# Designing a minibinder against Gallibacterium single-stranded DNA-binding protein

The surface covered by the binder was a stretch of β-strands and their connecting loops on the single-stranded DNA-binding protein from Gallibacterium, where aromatic and aliphatic side chains lie among charged ones. The starting design was a helical minibinder of 78 residues. Its first helix lay across the strands and reached the target's C-terminal tail, while its second and third helices touched the edges of the site.

Target sequence: MAGINKVIIVGNIGNIDVKIFQNGSIANLSVATSENWVDKETQQKKERTEWHRVIFYGRLAEIVQQYLQRGAKIYVEGKLRTRSYESQGVTHYITEIIGEQLQMLSSKGQTAATTDKQAATNIPTDDCPPFPV

Starting binder sequence: SDEEERIFDIHWMVLVYYDMFAEMYEENGDAEEALEAFDEFVAEAMDEFDEMTDNEEDRKELEEFFEEMKKKMEEALQ

A model of the two together, with the target as the first chain:
């Protein structure tokens, strides 16, 4: 075994883009993880959000299409992969999480039954950052 | 800018689709279906790009990138 490549995140879905082909499916997600602290010097609450590119293939992509939407909280397990491409003489690097396991975390499902009027009608559309930052 | 981020996302999605092609080949061995799906995806991406901007340099760069990726897919089929 050459090594271990494992990523685990819990976060909220931003953008979802699902493509269905005759021979497969791809789901491309942005998933936000947040870190909060109090700045010692200013005593102000600070927040840092990291957006992760997450890809699901096949059955998992279909699950994303059928059951998940912007704002949902999910558990993702997978591996890191870095891609590159050249454009106009510049090499661009993209790091993504190839999703191998996906779990829907229940607060949205249970809360959706209680807050369906708000969740269904107030889904943010234009405020999510695009894939990727 | 939103345009730059969207152009970057297009490149990213094409790279993701290339990996999808490799998976489809391993499971089904049907290269023609994968290439056809790639062409459809590229057409959708270019329509979206054209709705967003008129930048001819970026358009040409994307077209060259798509052709390069398609060539790699075709070579992988041999």
């Amino acid at each position: 075994m050459a090594g271990i490549n494992k990523v685990i995140i819990v976060g909220n879905i931003g953008n979802i883009d699902v493509k269905i082909f005759q021979n497969g499916s791809i789901a491309n997600l942005s998933v936000a993880t947040s870190e909060n602290w109090v700045d010692k010097e200013t005593q102000q609450k600070k927040e840092r959000t990291e957006w992760h590119r997450v890809i699901f293939y096949g059955r998992l992509a279909e699950i994303v299409q059928q059951y998940l939407q912007r704002g949902a909280k999910i558990y993702v397990e997978g591996k890191l992969r870095t891609r590159s491409y050249e454009s106009q003489g510049v090499t661009h690097y993209i790091t993504e999480i190839i999703g191998e396991q996906l779990q829907m975390l229940s607060s949205k499902g249970q809360t959706a039954a209680t807050t369906d009027k708000q969740a269904a009608t107030n889904i943010p559309t234009d405020d999510c950052p695009p894939f990727p930052v | 800018s939103d345009e730059e981020e969207r152009i970057f996302d297009i490149h990213w999605m094409v790279l993701v689709y290339y990996d999808m092609f490799a998976e489809m080949y391993e499971e089904n061995g049907d290269a023609e279906e994968a290439l056809e799906a790639f062409d459809e995806f590229v057409a959708e991406a270019m329509d979206e790009f054209d709705e967003m901007t008129d930048n001819e340099e970026d358009r040409k760069e994307l077209e060259e990138f798509f052709e390069e990726m398609k060539k790699k897919m075709e070579e992988a089929l041999q």

All structures and outcomes here were computed, and none was measured at the bench. Each trial made substitutions in the incumbent, the best design up to that point, and was compared with it.

## 1. Y17E

Y17E gave a predicted loss. In the starting design, Tyr17 on the binder's first helix packed against the target's Phe21. The variant could not be placed on the target with confidence, so its contacts are unknown. A charged glutamate is probably a poor replacement for a ring beside an aromatic partner. The starting design remained the incumbent.

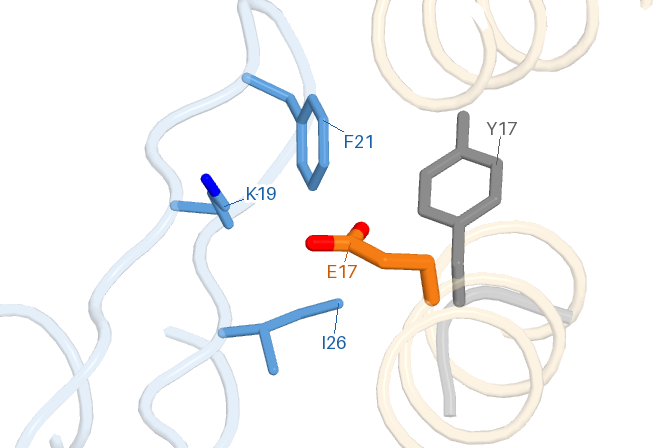
Y17E is laid onto the earlier pose, with the old side chain in gray, the new one in orange and the target's Lys19, Phe21 and Ile26 in blue. Here and below, any dashes link polar atoms that lie close in one sampled model; the text follows the consensus of the predictions, so the two can differ.

## 2. E5M + M24I

E5M + M24I left predicted affinity about where it was. The two positions lay near opposite ends of the first helix, where Glu5 had rested on the target's Pro130 and Met24 on the target's Asn23. The variant's pose was uncertain, which makes the tie hard to interpret, and opposing effects could have cancelled. Neither substitution was kept.

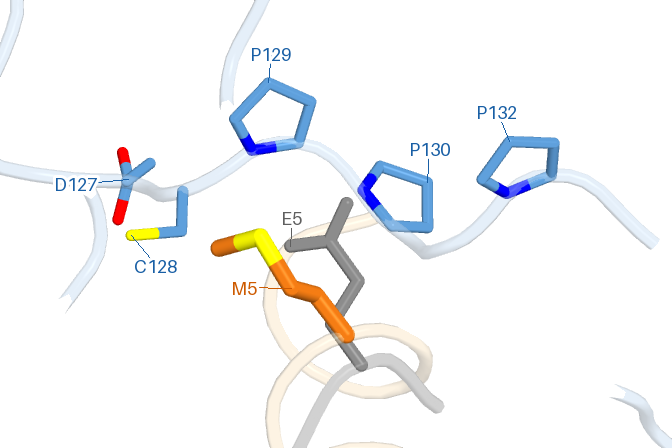
E5M is shown near the target's tail residues Asp127, Cys128, Pro129, Pro130 and Pro132.

## 3. L15Y + M24V

The pair L15Y + M24V ranked worse. On the binder's first helix, Leu15 had packed against the target's Tyr85, and Met24 against the target's Asn23. Tyrosine may have been too bulky for the first site, or valine too short for the second. With no reliable pose and both changes made together, the cause stayed open, and the pair was discarded.

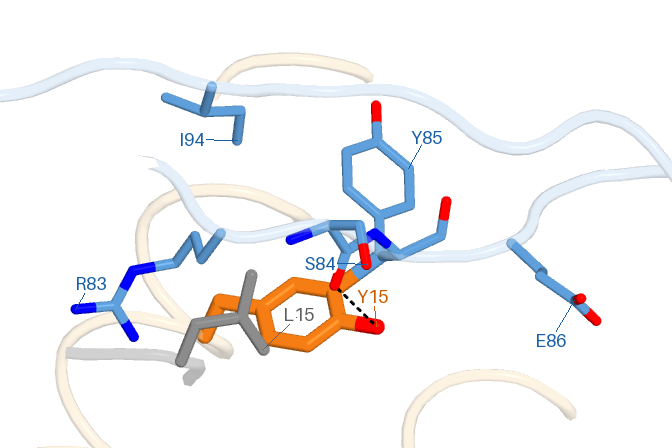
L15Y is shown with the target's Arg83, Ser84, Tyr85, Glu86 and Ile94.

## 4. E23D + E33A

E23D + E33A was predicted to be tolerated, with no clear change in rank. Binder Glu23, on the first helix, had only grazed the target's Tyr57. Binder Glu33, on the second, had lain against the target's Gln22 and Asn23 and hydrogen-bonded to the backbone of the latter.

Neither replacement kept a consistent contact. The pose shifted, and binder Tyr17 picked up packing on the target's Lys19. The lost loop contacts were apparently dispensable, or were offset by the shift. The incumbent was unchanged.

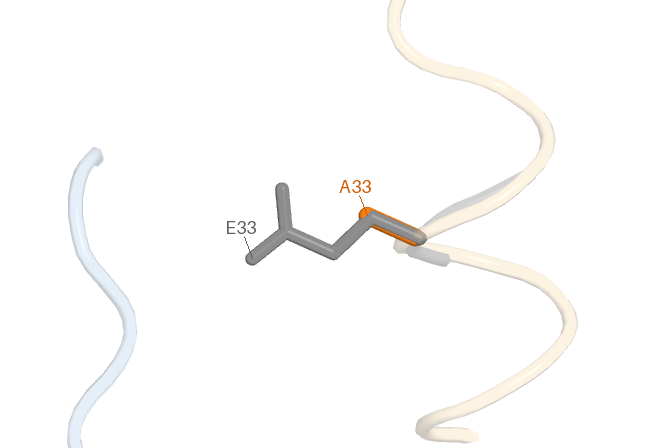
E33A is shown with the old binder laid onto the new pose, and no target residue is near enough to be drawn.

## 5. F8E + L15R

F8E + L15R was computed to be unfavorable. Binder Phe8 had packed on the target's Arg53, Tyr85 and Ile94, and binder Leu15 had shared that tyrosine. Both substitutions put a charge where the first helix had offered a nonpolar surface, and no trustworthy pose emerged. The likely cost was hydrophobic packing, though it cannot be assigned to either position. The starting design stayed in place.

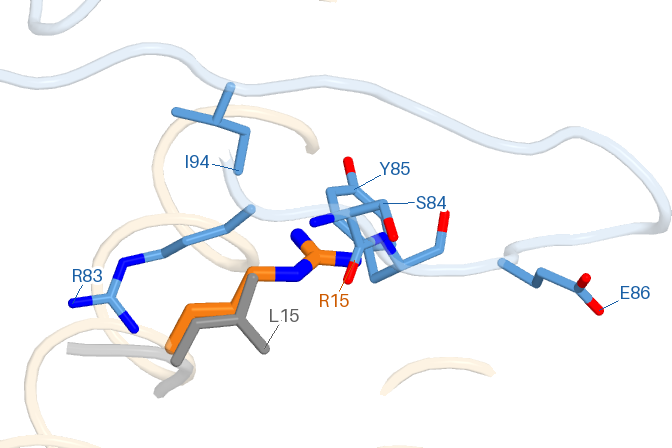
L15R is laid onto the earlier pose beside the target's Arg83, Ser84, Tyr85, Glu86 and Ile94.

## 6. D9M + E61Q

Predicted affinity was lower with D9M + E61Q. Asp9, on the binder's first helix, had touched Phe131 and Pro132 in the target's tail. Glu61, on the third helix, had hydrogen-bonded to the target's Ser87. Glutamine can still form such a bond, though usually a weaker one than a carboxylate does. The pose was too uncertain to show which change mattered, and both were dropped.

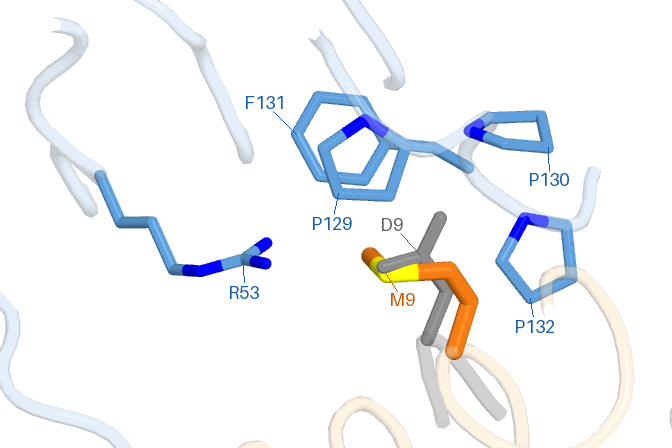
D9M is shown with the target's Arg53, Pro129, Pro130, Phe131 and Pro132.

## 7. D19L

D19L was predicted to be damaging. Asp19 on the binder's first helix had formed salt bridges with the target's Arg81 and Arg83. Leucine is similar in size but uncharged, and the variant had no dependable pose. Leaving the arginines without their acidic partner is the most plausible explanation. Asp19 was retained.

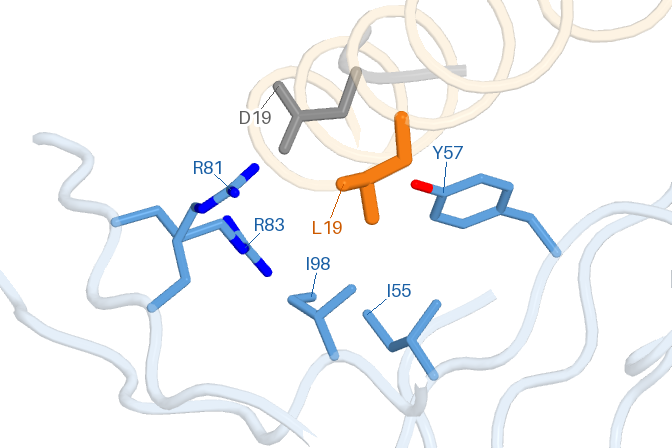
D19L is shown with the target's Ile55, Tyr57, Arg81, Arg83 and Ile98.

## 8. E5G + E44D

E5G + E44D brought neither a predicted gain nor a predicted loss. Binder Glu5 had packed on the target's Pro130, and Glu44, on the second helix, had formed a salt bridge with the target's Lys19. Glycine has no side chain and aspartate has a shorter reach, and neither maintained contact. Binder Met13 gained packing on the target's Asp17.

This peripheral salt bridge seemed to contribute little, as is common for exposed ion pairs, although the new packing could have masked a cost. The variant was not adopted.

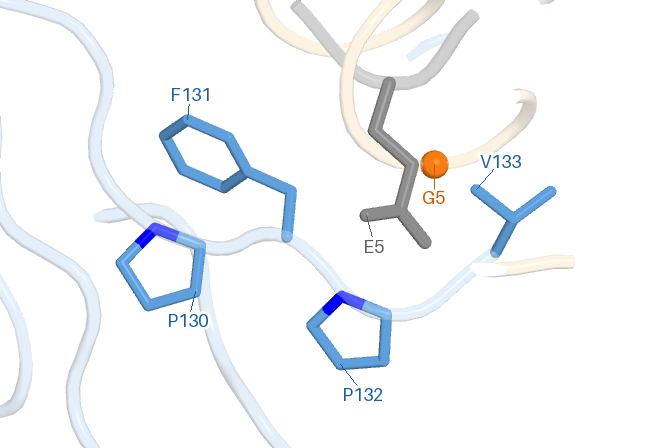
E5G is shown near the target's Pro130, Phe131, Pro132 and Val133.

## 9. D19T

With D19T, the design ranked worse. Threonine is polar and can hydrogen-bond, but it cannot reproduce binder Asp19's salt bridges to the target's Arg81 and Arg83. The binder's placement again became uncertain. Since a nonpolar and a neutral polar replacement had each lost ground alone, the negative charge was probably what this position needed. The incumbent kept its aspartate.

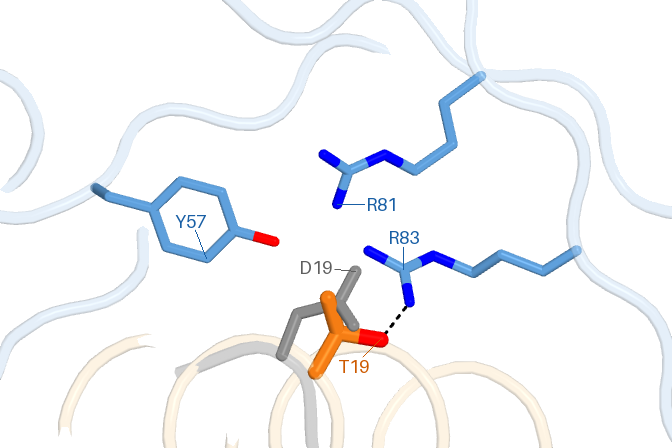
D19T is shown with the target's Tyr57, Arg81 and Arg83.

## 10. D9R + F41W

A predicted loss followed from D9R + F41W. Binder Asp9 had lain against the target's Phe131 and Pro132, while Phe41, on the second helix, had packed on the target's Phe21. Arginine reversed the charge near the target's Arg53, and tryptophan needed more room than phenylalanine. Either could have disturbed the fit, but there was no reliable pose to inspect. Neither went forward.

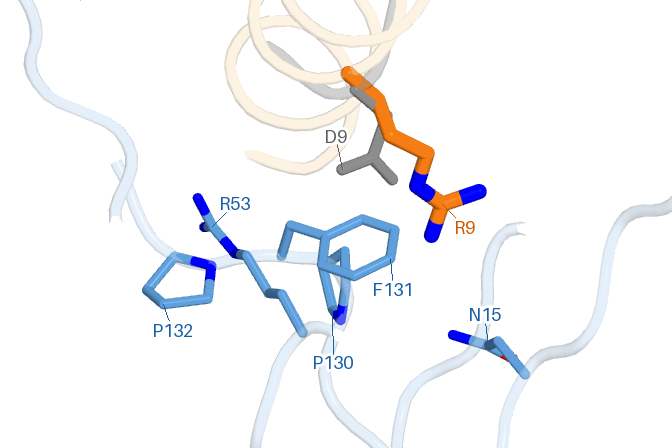
D9R is shown with the target's Asn15, Arg53, Pro130, Phe131 and Pro132.

## 11. V16S + A37V

V16S + A37V was computed to be favorable. Val16, midway along the binder's first helix, had packed on the target's Ile26 and Tyr57. Serine kept the Ile26 contact and hydrogen-bonded to the target's Asn28 and Arg83. On the second helix, Val37 packed on the target's Phe21, as alanine had.

Binder Trp12 gained packing on the target's Leu29 and Val54, and binder Met13 on the target's Asp17. Binder Glu5 lost the target's Pro130, and binder Phe8 lost the target's Tyr85. A small hydroxyl may suit the polar groups around position 16, and valine may cover Phe21 more fully, but their contributions were not separated. This variant became the incumbent.

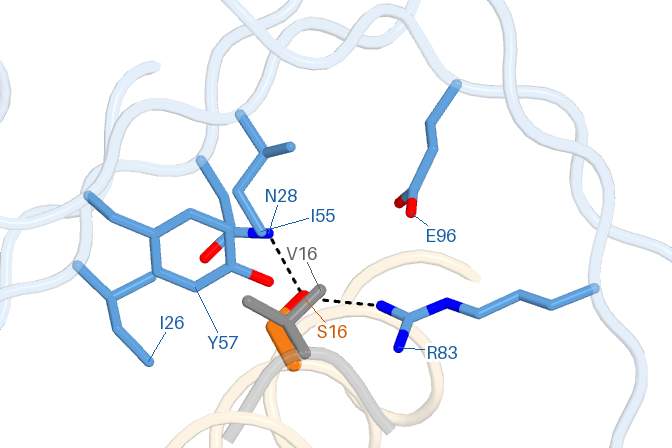
V16S is shown with the target's Ile26, Asn28, Ile55, Tyr57, Arg83 and Glu96.

## 12. M24I

M24I produced a large predicted gain. Before and after, this first-helix position only brushed the target's Asn23, so its own contacts do not explain the result. The differences lay elsewhere. Binder Met13 now packed on the target's Ile26, binder Met20 packed on the target's Tyr57, and the backbone of binder Ser16 hydrogen-bonded to that tyrosine. A close approach of like charges, binder Glu48 and target Asp17, disappeared.

Isoleucine may have changed how the helix settled onto the strands. The same substitution had shown no benefit alongside E5M in trial 2, so its effect may depend on the surrounding sequence. It was carried into the new incumbent.

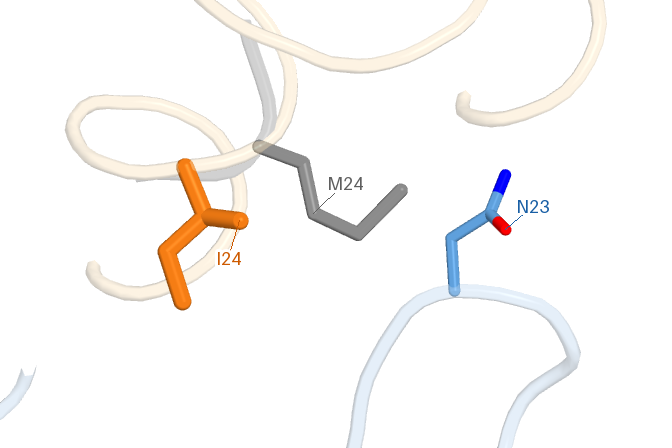
M24I is shown beside the target's Asn23, with the old binder laid onto the new pose.

## 13. S16V + F41A

Predicted affinity was much lower for S16V + F41A. Binder Ser16 had packed on the target's Ile26, with a hydrogen bond to the target's Asn28 and another from its backbone to the target's Tyr57. Binder Phe41 had packed on the target's Lys19 and Phe21.

The variant lacked both the hydroxyl and the ring, and its pose could not be established. Valine at 16 had been compatible with the starting interface, which casts some suspicion on F41A, but the trial isolated neither change. The incumbent stood.

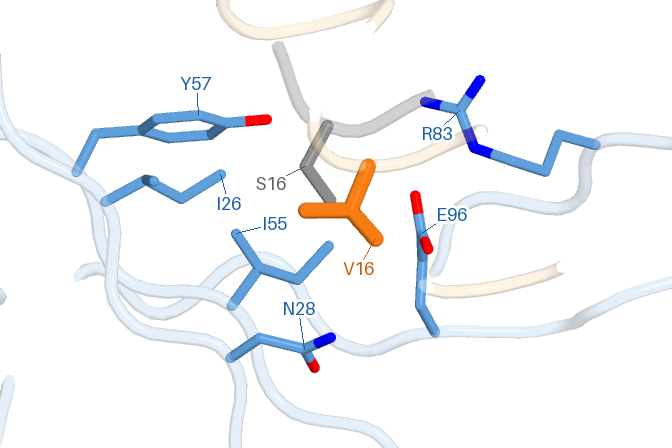
S16V is shown with the target's Ile26, Asn28, Ile55, Tyr57, Arg83 and Glu96.

## 14. Y25M + E61T

Y25M + E61T ranked far worse. Binder Tyr25, on the first helix, had no persistent contact with the target. Binder Glu61 had hydrogen-bonded to the target's Ser87 and packed on both Ser87 and Gln88. Threonine may be too short to reach them, or removing the tyrosine may have disturbed the binder's own fold. The modelled pose was too doubtful to distinguish these possibilities, and the pair was rejected.

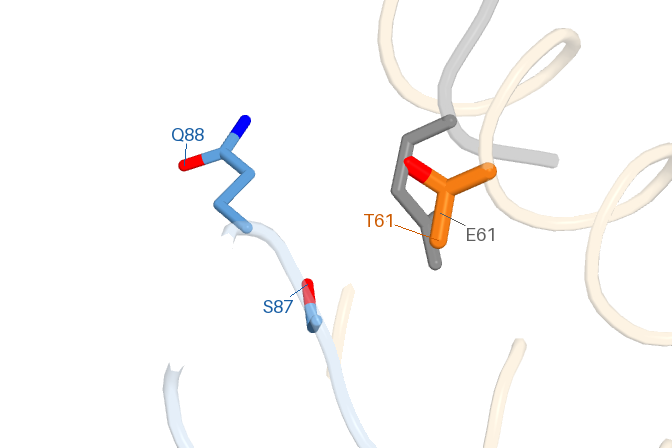
E61T is shown with the target's Ser87 and Gln88.

## 15. E5Q

E5Q resulted in a predicted loss. Binder Glu5 had made only glancing contact with the target's Asn15, and glutamine made similarly faint contact with the target's Arg53. Further along the helix, the backbone of binder Ser16 lost its hydrogen bond to the target's Tyr57.

These changes offer little explanation. A simple need for negative charge is doubtful, because variants with methionine or glycine here had tied with the starting design. Glu5 was kept.

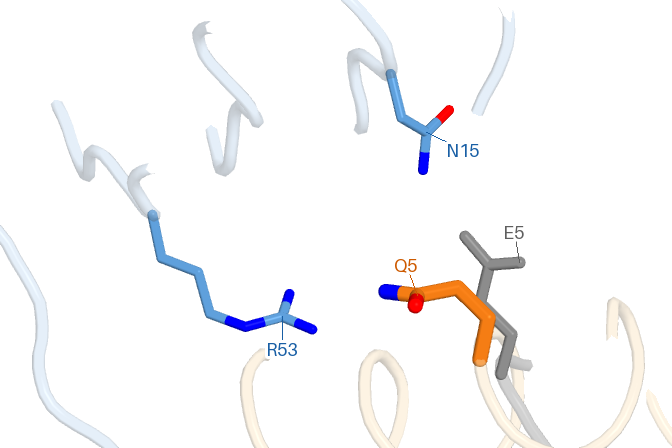
E5Q is shown with the target's Asn15 and Arg53.

## 16. M20I

M20I was predicted to be advantageous. Met20, on the binder's first helix, had spread across the target's Phe21, Gly24, Ser25, Ile26 and Tyr57, whereas isoleucine packed only on Ile26 and Tyr57. Binder Asp19 gained packing and a hydrogen bond with that tyrosine, and binder Ile24 came to rest on the target's Gly24.

The backbone hydrogen bond from binder Ser16 to the target's Tyr57 was lost, so that bond was evidently not required for a better ranking. The more compact isoleucine may have let its neighbors approach the target more closely. This variant became the incumbent.

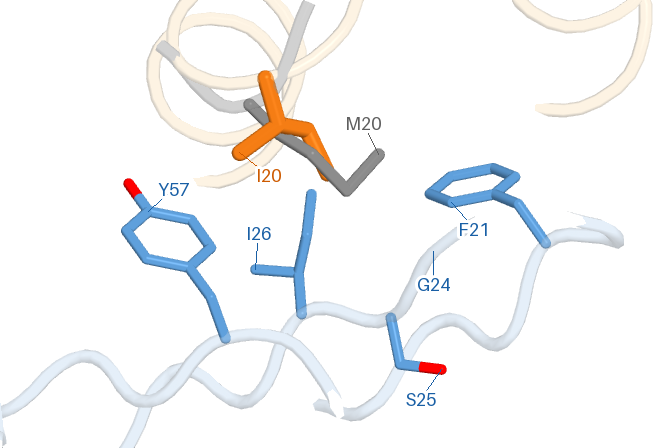
M20I is shown with the target's Phe21, Gly24, Ser25, Ile26 and Tyr57.

## The final design

The best design overall carried V16S + M20I + M24I + A37V. It ranked far better than the starting design, and its interface was predicted with confidence.

Final binder sequence: SDEEERIFDIHWMVLSYYDIFAEIYEENGDAEEALEVFDEFVAEAMDEFDEMTDNEEDRKELEEFFEEMKKKMEEALQ

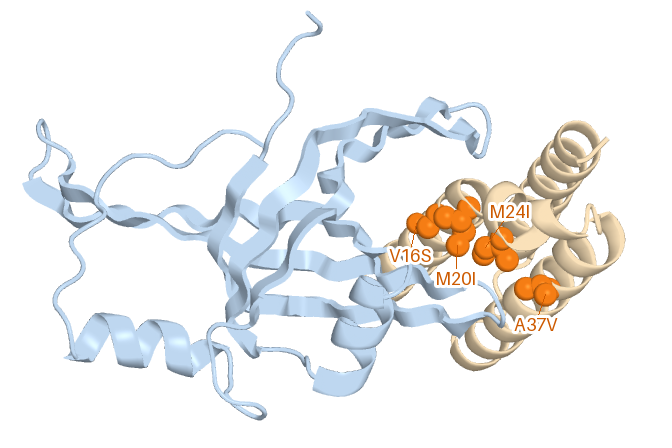
The whole final complex is shown with the target in pale blue, the binder in pale orange and the side chains that differ from the start as orange spheres.

## What this target wants from a binder

The predictions favor a helix laid across the strands, with mostly nonpolar packing and a few well-placed polar groups. In the final model, binder Trp12 lay on the target's Asn28, Leu29, Arg53, Val54, Ile55 and Ile94 and hydrogen-bonded to its Glu96. Binder Met13 lay alongside, on the target's Asp17, Lys19, Ile26 and Asn28. Neither was varied, so their importance is inferred from contacts alone.

Single substitutions gave the clearest guidance. The predictions favor aspartate at binder position 19, facing the target's Arg81 and Arg83, and tyrosine over glutamate at 17, against the target's Phe21. They also prefer isoleucine to methionine at 20 and 24, over the target's Ile26 and Tyr57 and its Asn23 and Gly24, respectively.

Paired substitutions gave softer support for a small hydroxyl at binder position 16, near the target's Asn28, and for Val37 and Phe41 around the target's Phe21. The same holds for binder Phe8 on the target's Arg53 and Ile94, binder Leu15 beside His11 and Phe65 on the target's Tyr85, and binder Glu61 reaching the target's Ser87 and Gln88.

The predictions argue against neutralizing binder Asp19, putting charges at binder positions 8, 15 and 17, or shrinking Phe41 and Glu61, though several of these changes were tested only in pairs. The acidic side chains at binder positions 23, 33 and 44 appeared more forgiving. A faint contact was no guarantee that a position was free to change, since substitutions at 5 and 24 both moved predicted affinity.